The target was EthD, the ethyl tert-butyl ether degradation protein of Sphingobium: MKEYVYVVHTRPLPGREDDFNKWYSDEHLADVVALPGFVAAQRYRIADPADPKSPERIYLSTYTMRTDDPQAALDHMHKLVASGEMHVTDAVEVSDAVAHLYEVITPVVTAD

The starting binder was a nanobody, numbered here sequentially along its chain: QVQLQESGGGLVQAGGSLRLSCAASGRISDDYIYGWFRQAPGTEREFVAAIFASNGNAYYADSVKGRFTISIDKAKNTVYLQMNSLKPEDTAVYYCAAGRVVSGVGGYDYWGQGTQVTVSS

The site on EthD included a helical stretch from Gln71 to Ser83, further helix residues Trp23, Tyr24 and His28, strand residues such as Tyr6, Val8 and Tyr63, and a nonpolar group comprising Val88, Val92, Val94 and Ala97. All structures and outcomes described here were computed, and none was verified by experiment.

At the outset, the binder's Ile33 in CDR1, Phe47 in the framework, and Phe52 and Tyr59 in CDR2 lay along the helical stretch. In CDR3, Ser103 hydrogen-bonded to target Tyr6 and Tyr108 to the backbone of target Ala82, while Arg100, Val102 and Val105 of the same loop supplied packing. Each round applied one or more swaps to the template, meaning the best design so far.

Under the first round's swaps, F52Y, S103D and G106D, predicted binding was far worse. Binder Phe52 had rested against target His78, and binder Ser103 against target Tyr6. The variant, with added negative charge in CDR3, could not be placed reliably, and no single swap could be blamed.

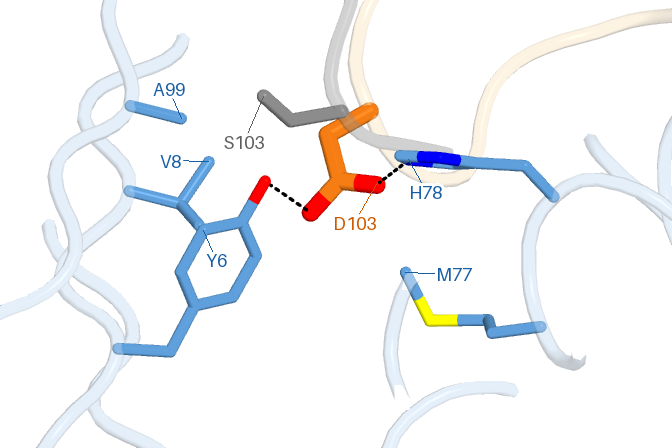
S103D is shown with target Tyr6, Val8 and His78, the old side chain in gray, the new in orange and the target's residues in blue. Each close-up shows one of several predicted models, with close polar atoms joined by dashes; the discussion ignores those that don't recur across predictions.

Round two set Y59D and S103N against the template, and the predicted advantage went to the template. The swaps removed a ring lying on target Asp75 and Lys79 and replaced the serine bonded to target Tyr6. Either might have mattered, but no dependable complex emerged.

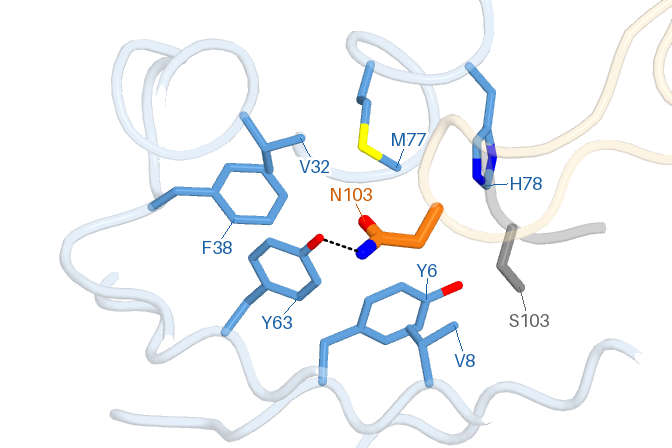
S103N is shown with target Tyr6, Val8 and Tyr63.

For modelled binding, G106D alone was detrimental in round three. This CDR3 glycine had grazed target Val81, Val88 and Val94. The variant's placement was uncertain, but a carboxylate would plausibly be costly beside valines, which offer nothing to replace its water.

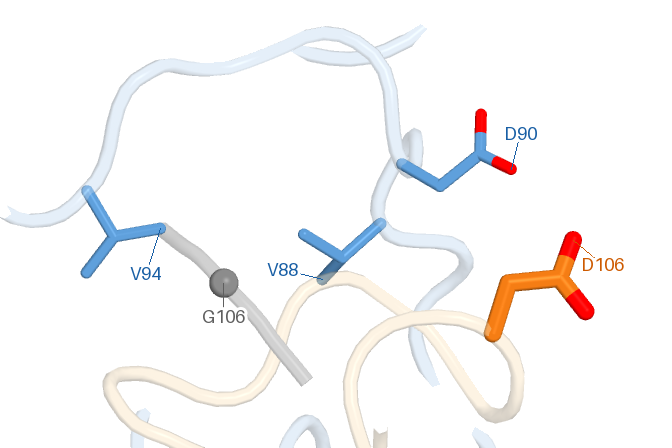
G106D is shown near target Val88, Asp90 and Val94, with the variant laid onto the earlier design's pose.

Under V101R, in round four, binding was predicted to be worse. Binder Val101 had sat at the edge of target Val81 and Val94. A long, charged arginine probably suited those nonpolar neighbours poorly, though there was no trustworthy structure to confirm it.

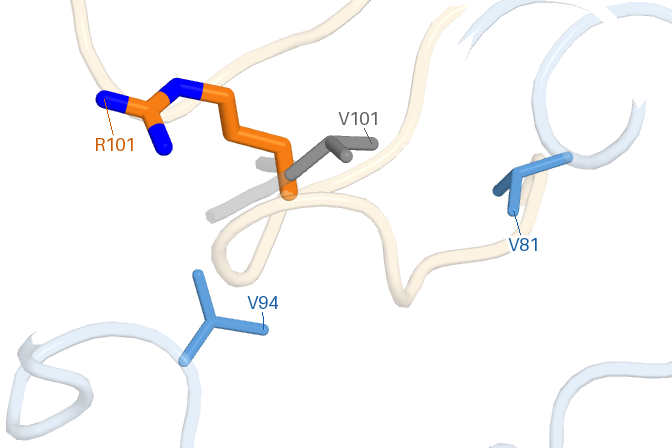
V101R is shown with target Val81 and Val94.

Round five compared Y59F, V101L and G104D with the template, and the variant held a large predicted advantage. Binder Gly104 had made only glancing contacts, whereas aspartate hydrogen-bonded to target His28 and Tyr63 and lay against target Met77. A carboxylate can repay the cost of leaving water when such donors await it. Binder Leu101 settled on target Val81, binder Val105 gained target Trp23, and binder Phe59 kept the tyrosine's packing. The aspartate looked the likeliest contributor, but this round did not isolate it. All three swaps entered the template.

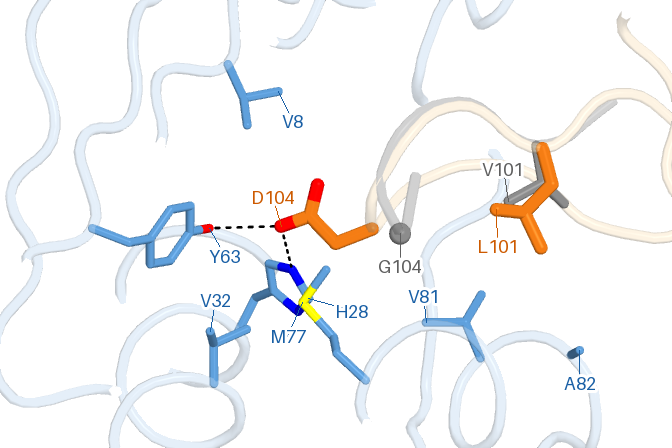
G104D and V101L are shown with target His28, Tyr63, Met77 and Val81.

For predicted binding, round six's D104I, V105Y and G106V were highly detrimental, and left no credible complex. Isoleucine could not reproduce the aspartate's hydrogen bonds, and tyrosine may have been too large where valine had met target Trp23 and Val92.

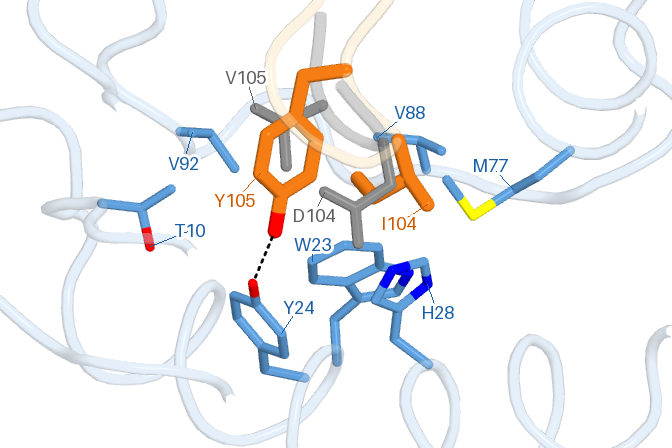
V105Y and D104I are shown with target Trp23, Tyr24, His28 and Val92.

Under S103W, V105W and G106W, in round seven, computed binding was much worse. Small CDR3 residues that had faced target Tyr6, Trp23 and the valines all became tryptophan. Crowding was a reasonable inference, although the new contacts could not be established.

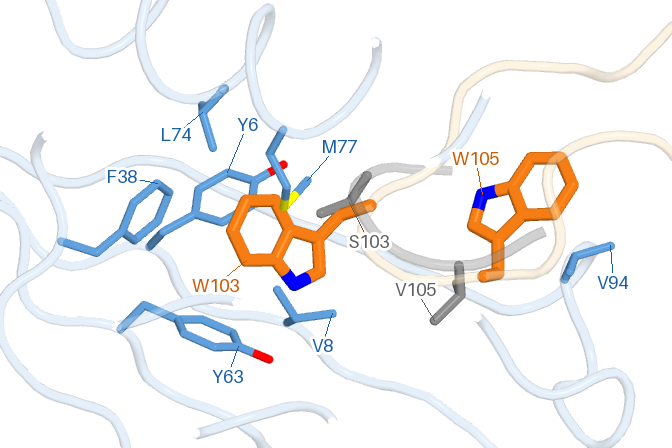
S103W and V105W are shown with target Tyr6, Val8, Met77 and Val94.

Round eight weighed I33W and F59W against the template, and the prediction favored the template. Binder Trp33 still met target Ala82, but binder Trp59 kept target Lys79 while losing Asp75, and binder Phe52 left target His78. The larger rings may have disturbed the fit along the helix, despite added contacts at binder Asp104.

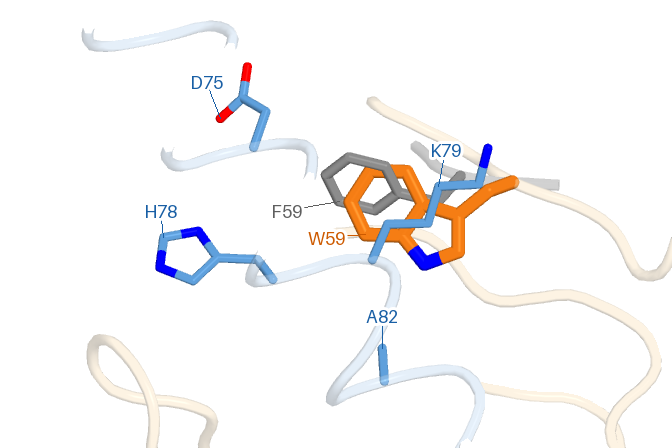
F59W is shown with target Asp75, His78, Lys79 and Ala82.

For modelled binding, V102T was beneficial in round nine. Threonine, similar to valine in shape but more polar, loosened the packing against target Val94 and Ala97, and binder Ser103 lost its bond to target Tyr6. In exchange, binder Asp104 gained packing against target Val8 and Tyr24 and a hydrogen bond to the latter. The benefit seemed indirect, with CDR3 reseating around its aspartate. Thr102 joined the template.

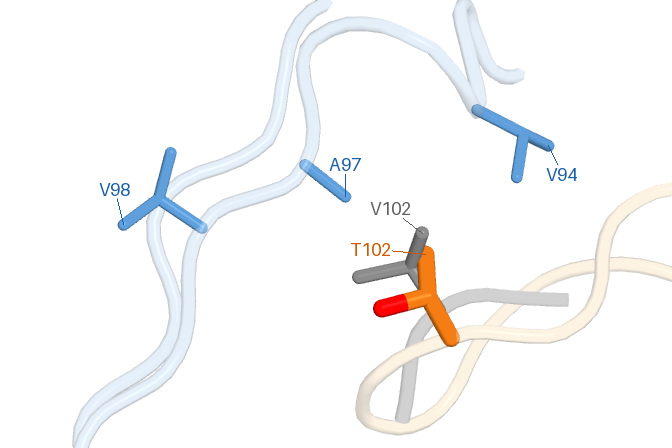
V102T is shown with target Val94, Ala97 and Val98.

Under N57D and G106D, in round ten, predicted binding was far worse. In CDR2, Asp57 exchanged a faint contact with target Asp75 for a salt bridge to target Lys79. However, binder Asp106 found no firm partner, binder Ile33 lost target Ala82, and binder Leu101 lost target Val81. A new ion pair was thus no guarantee of a better interface.

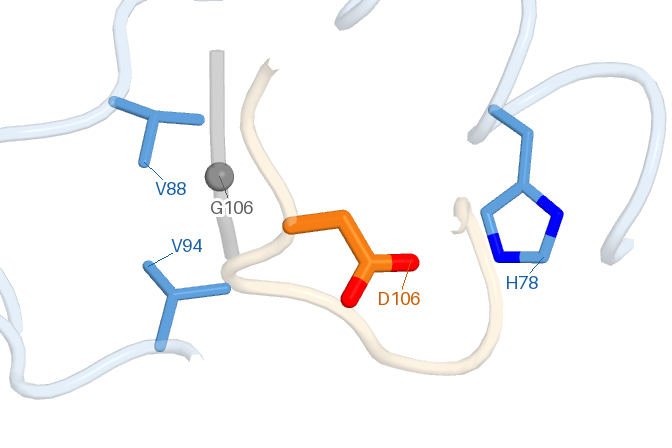
G106D is shown with target His78, Val88 and Val94.

Round eleven set T102F, D104N and Y108T against the template, which kept a large predicted advantage. The swaps added bulk near target Val94, neutralized the binder's aspartate and removed the tyrosine bonded to target Ala82. Their effects could not be separated, and the variant had no well-defined position.

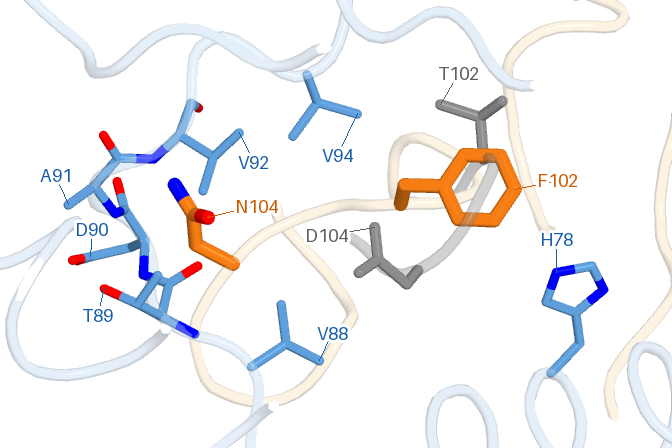
D104N and T102F are shown near target His78, Val88 and Val94, with the variant laid onto the earlier design's pose.

For computed binding, G106D alone was strongly detrimental in round twelve. The glycine still skirted the target's valines, and aspartate again gave no reliable complex. The swap that suited binder position 104 apparently lacked polar partners here, or the loop may have needed glycine's flexibility.

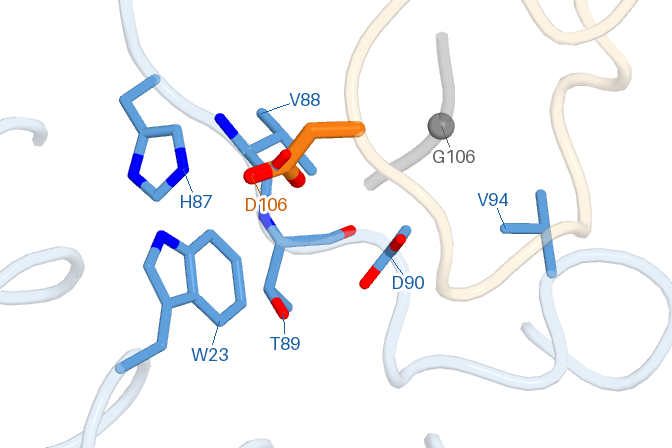
G106D is shown near target Val88, Asp90 and Val94, with the variant superimposed on the earlier design's pose.

Under round thirteen's F59Y, S103V and D104G, binding was expected to be much worse. Binder Phe59 had leaned on target Lys79, and binder Ser103 on target Val8. No convincing arrangement was found, but losing the carboxylate held by target Tyr24, His28 and Tyr63 was the most obvious suspect.

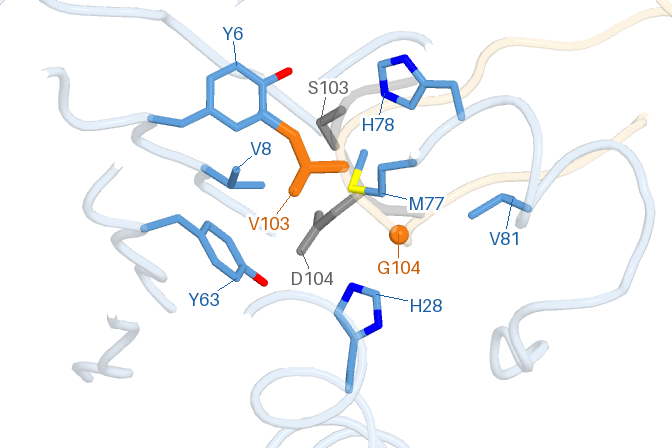
D104G and S103V are shown with target Val8, His28, Tyr63 and His78.

Round fourteen compared T102L and S103Y with the template, and the prediction was roughly a tie. Binder Leu102 remained peripheral. Binder Tyr103 kept the serine's backbone hydrogen bond with target His78, lay against target Tyr6, Leu74 and His78, and bonded to target Gln71. Meanwhile, binder Asp104 traded target Val8 and Tyr24 for Tyr6. Gains and losses appeared to cancel, and the template was retained.

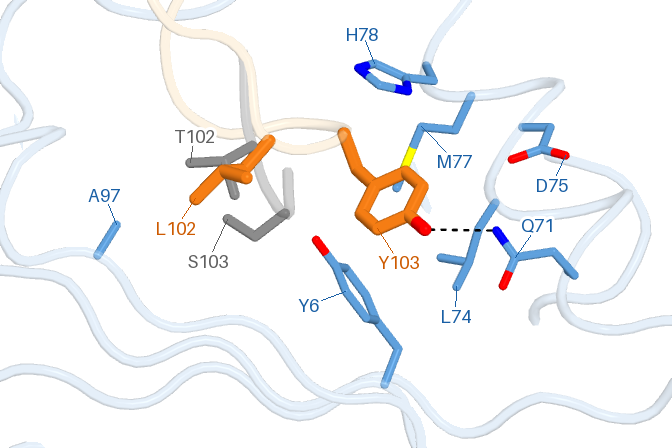
S103Y and T102L are shown with target Tyr6, Gln71, Leu74 and His78.

For predicted binding, D104G alone was severely detrimental in round fifteen. The aspartate's network with target Tyr24, His28 and Tyr63 gave way to a backbone hydrogen bond with target His78, and binder Leu101, Ser103 and Val105 also lost contacts. This isolated the aspartate's importance and suggested that it held the surrounding loop in place.

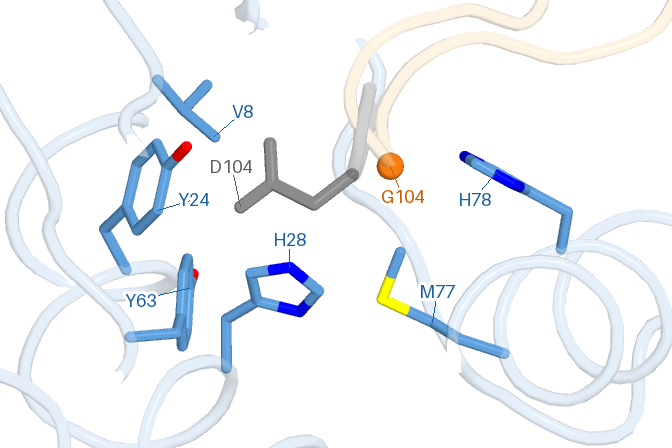
D104G is shown with target Tyr24, His28, Tyr63 and His78.

Under S54Y and G99V, in round sixteen, modelled binding was better. Neither position had touched the target consistently. Now Tyr54 in CDR2 lay against target Asp75 and hydrogen-bonded to it, while Val99 in CDR3 brushed target Ala82. Binder Ile33, Phe52 and Phe59 gained packing along the helix, although binder Leu101 lost target Ala82. Tyrosine's longer reach offered a likely explanation, but the swaps were tested only together, and both entered the template.

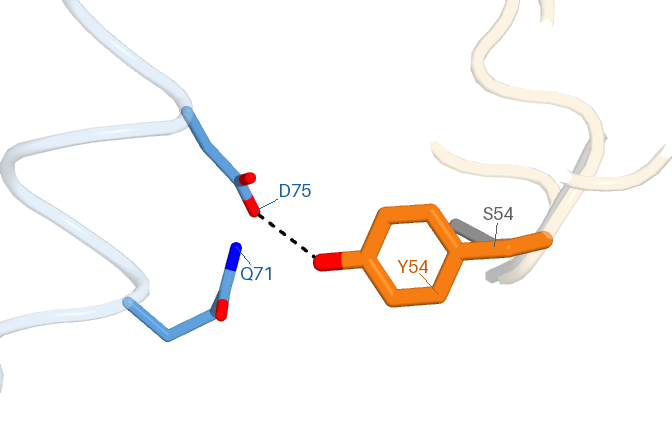
S54Y is shown with target Gln71 and Asp75, with the old binder laid onto the new pose.

Round seventeen weighed F52Y against the template, and the predicted advantage lay heavily with the template. The ring still rested on target Asp75 and His78, and the tyrosine added hydrogen bonds to the target backbone at Asp75 and Lys79. These contacts did not explain the loss, though burying a hydroxyl may have cost more than its bonds returned.

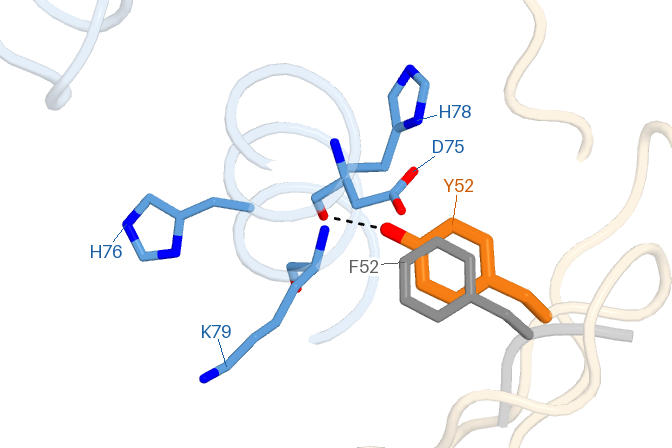
F52Y is shown with target Asp75, His78 and Lys79.

For computed binding, round eighteen's S103F and Y108W were highly detrimental. Binder Trp108 preserved the tyrosine's interactions with target Ala82, but binder Phe103 lay against target Val94 and Ala97, without the backbone bond to His78. Binder Ile33 lost its hold on the helix and binder Asp104 lost target Val8, suggesting that the added bulk had shifted the loops.

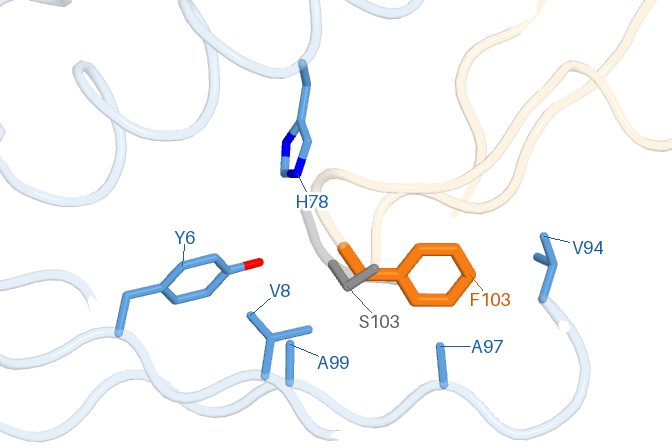
S103F is shown with target His78, Val94 and Ala97.

Under N57D and F59Y, in round nineteen, predicted binding was worse. Binder Asp57, like the asparagine it replaced, made no lasting contact, so the earlier salt bridge did not recur. Binder Tyr59 kept target Lys79 but lost Ala82, perhaps because a hydroxyl suited that nonpolar spot less well.

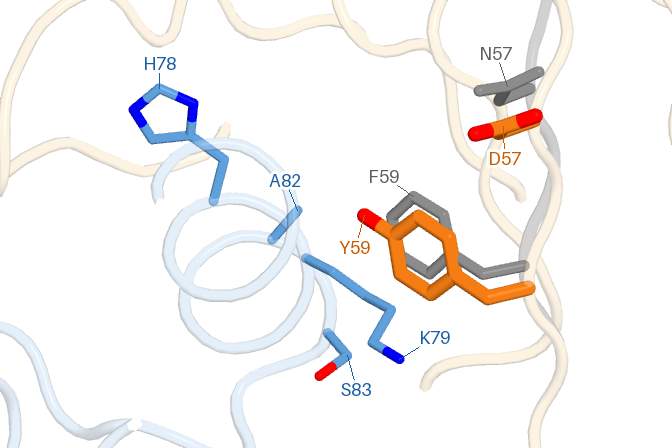
F59Y and N57D are shown with target Lys79, Ala82 and Ser83.

The best design overall came from round sixteen, carried S54Y, Y59F, G99V, V101L, V102T and G104D, and was predicted to bind far better than the start, with a confidently modelled interface: QVQLQESGGGLVQAGGSLRLSCAASGRISDDYIYGWFRQAPGTEREFVAAIFAYNGNAFYADSVKGRFTISIDKAKNTVYLQMNSLKPEDTAVYYCAAVRLTSDVGGYDYWGQGTQVTVSS

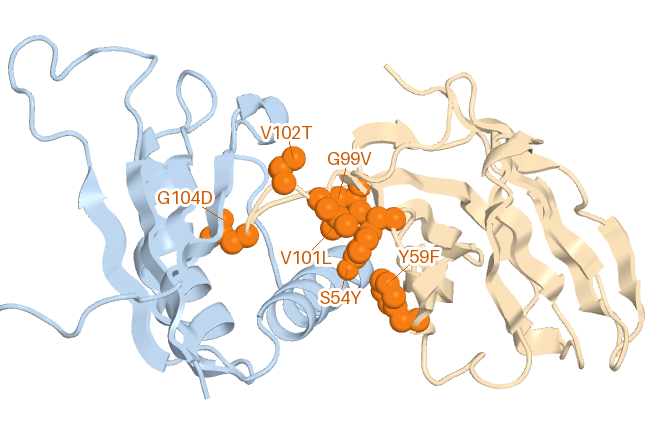
The final complex is shown with the target in pale blue, the binder in pale orange and the side chains that differ from the start as orange spheres.

Above all, the predictions favored an aspartate at binder position 104, hydrogen-bonded to target Tyr24, His28 and Tyr63 and flanked by target Val8 and Met77. Around it they favored a mostly compact CDR3, with threonine at 102, serine at 103, glycine at 106, and valine at 105 against target Trp23, Tyr24, Val88 and Val92. Tyrosine at binder position 103 was tolerated alongside Leu102, but brought no gain.

Along the target helix from Asp75 to Ser83, the favored binder offered a nonpolar, largely aromatic surface made of Ile33, Phe47, Phe52, Phe59 and Leu101. Its Tyr54 and Tyr108 added hydrogen bonds to target Asp75 and the backbone of target Ala82, respectively.

The predictions argued against removing the binder's Asp104, or placing arginine at 101, aspartate at 106 or tyrosine at 52. They also disfavored tryptophans at the interface, though these were tried only in combinations. Added bonds and bulk were not enough in themselves: the preferred designs placed charge where the target offered hydrogen-bond donors and kept nonpolar side chains seated on the helix.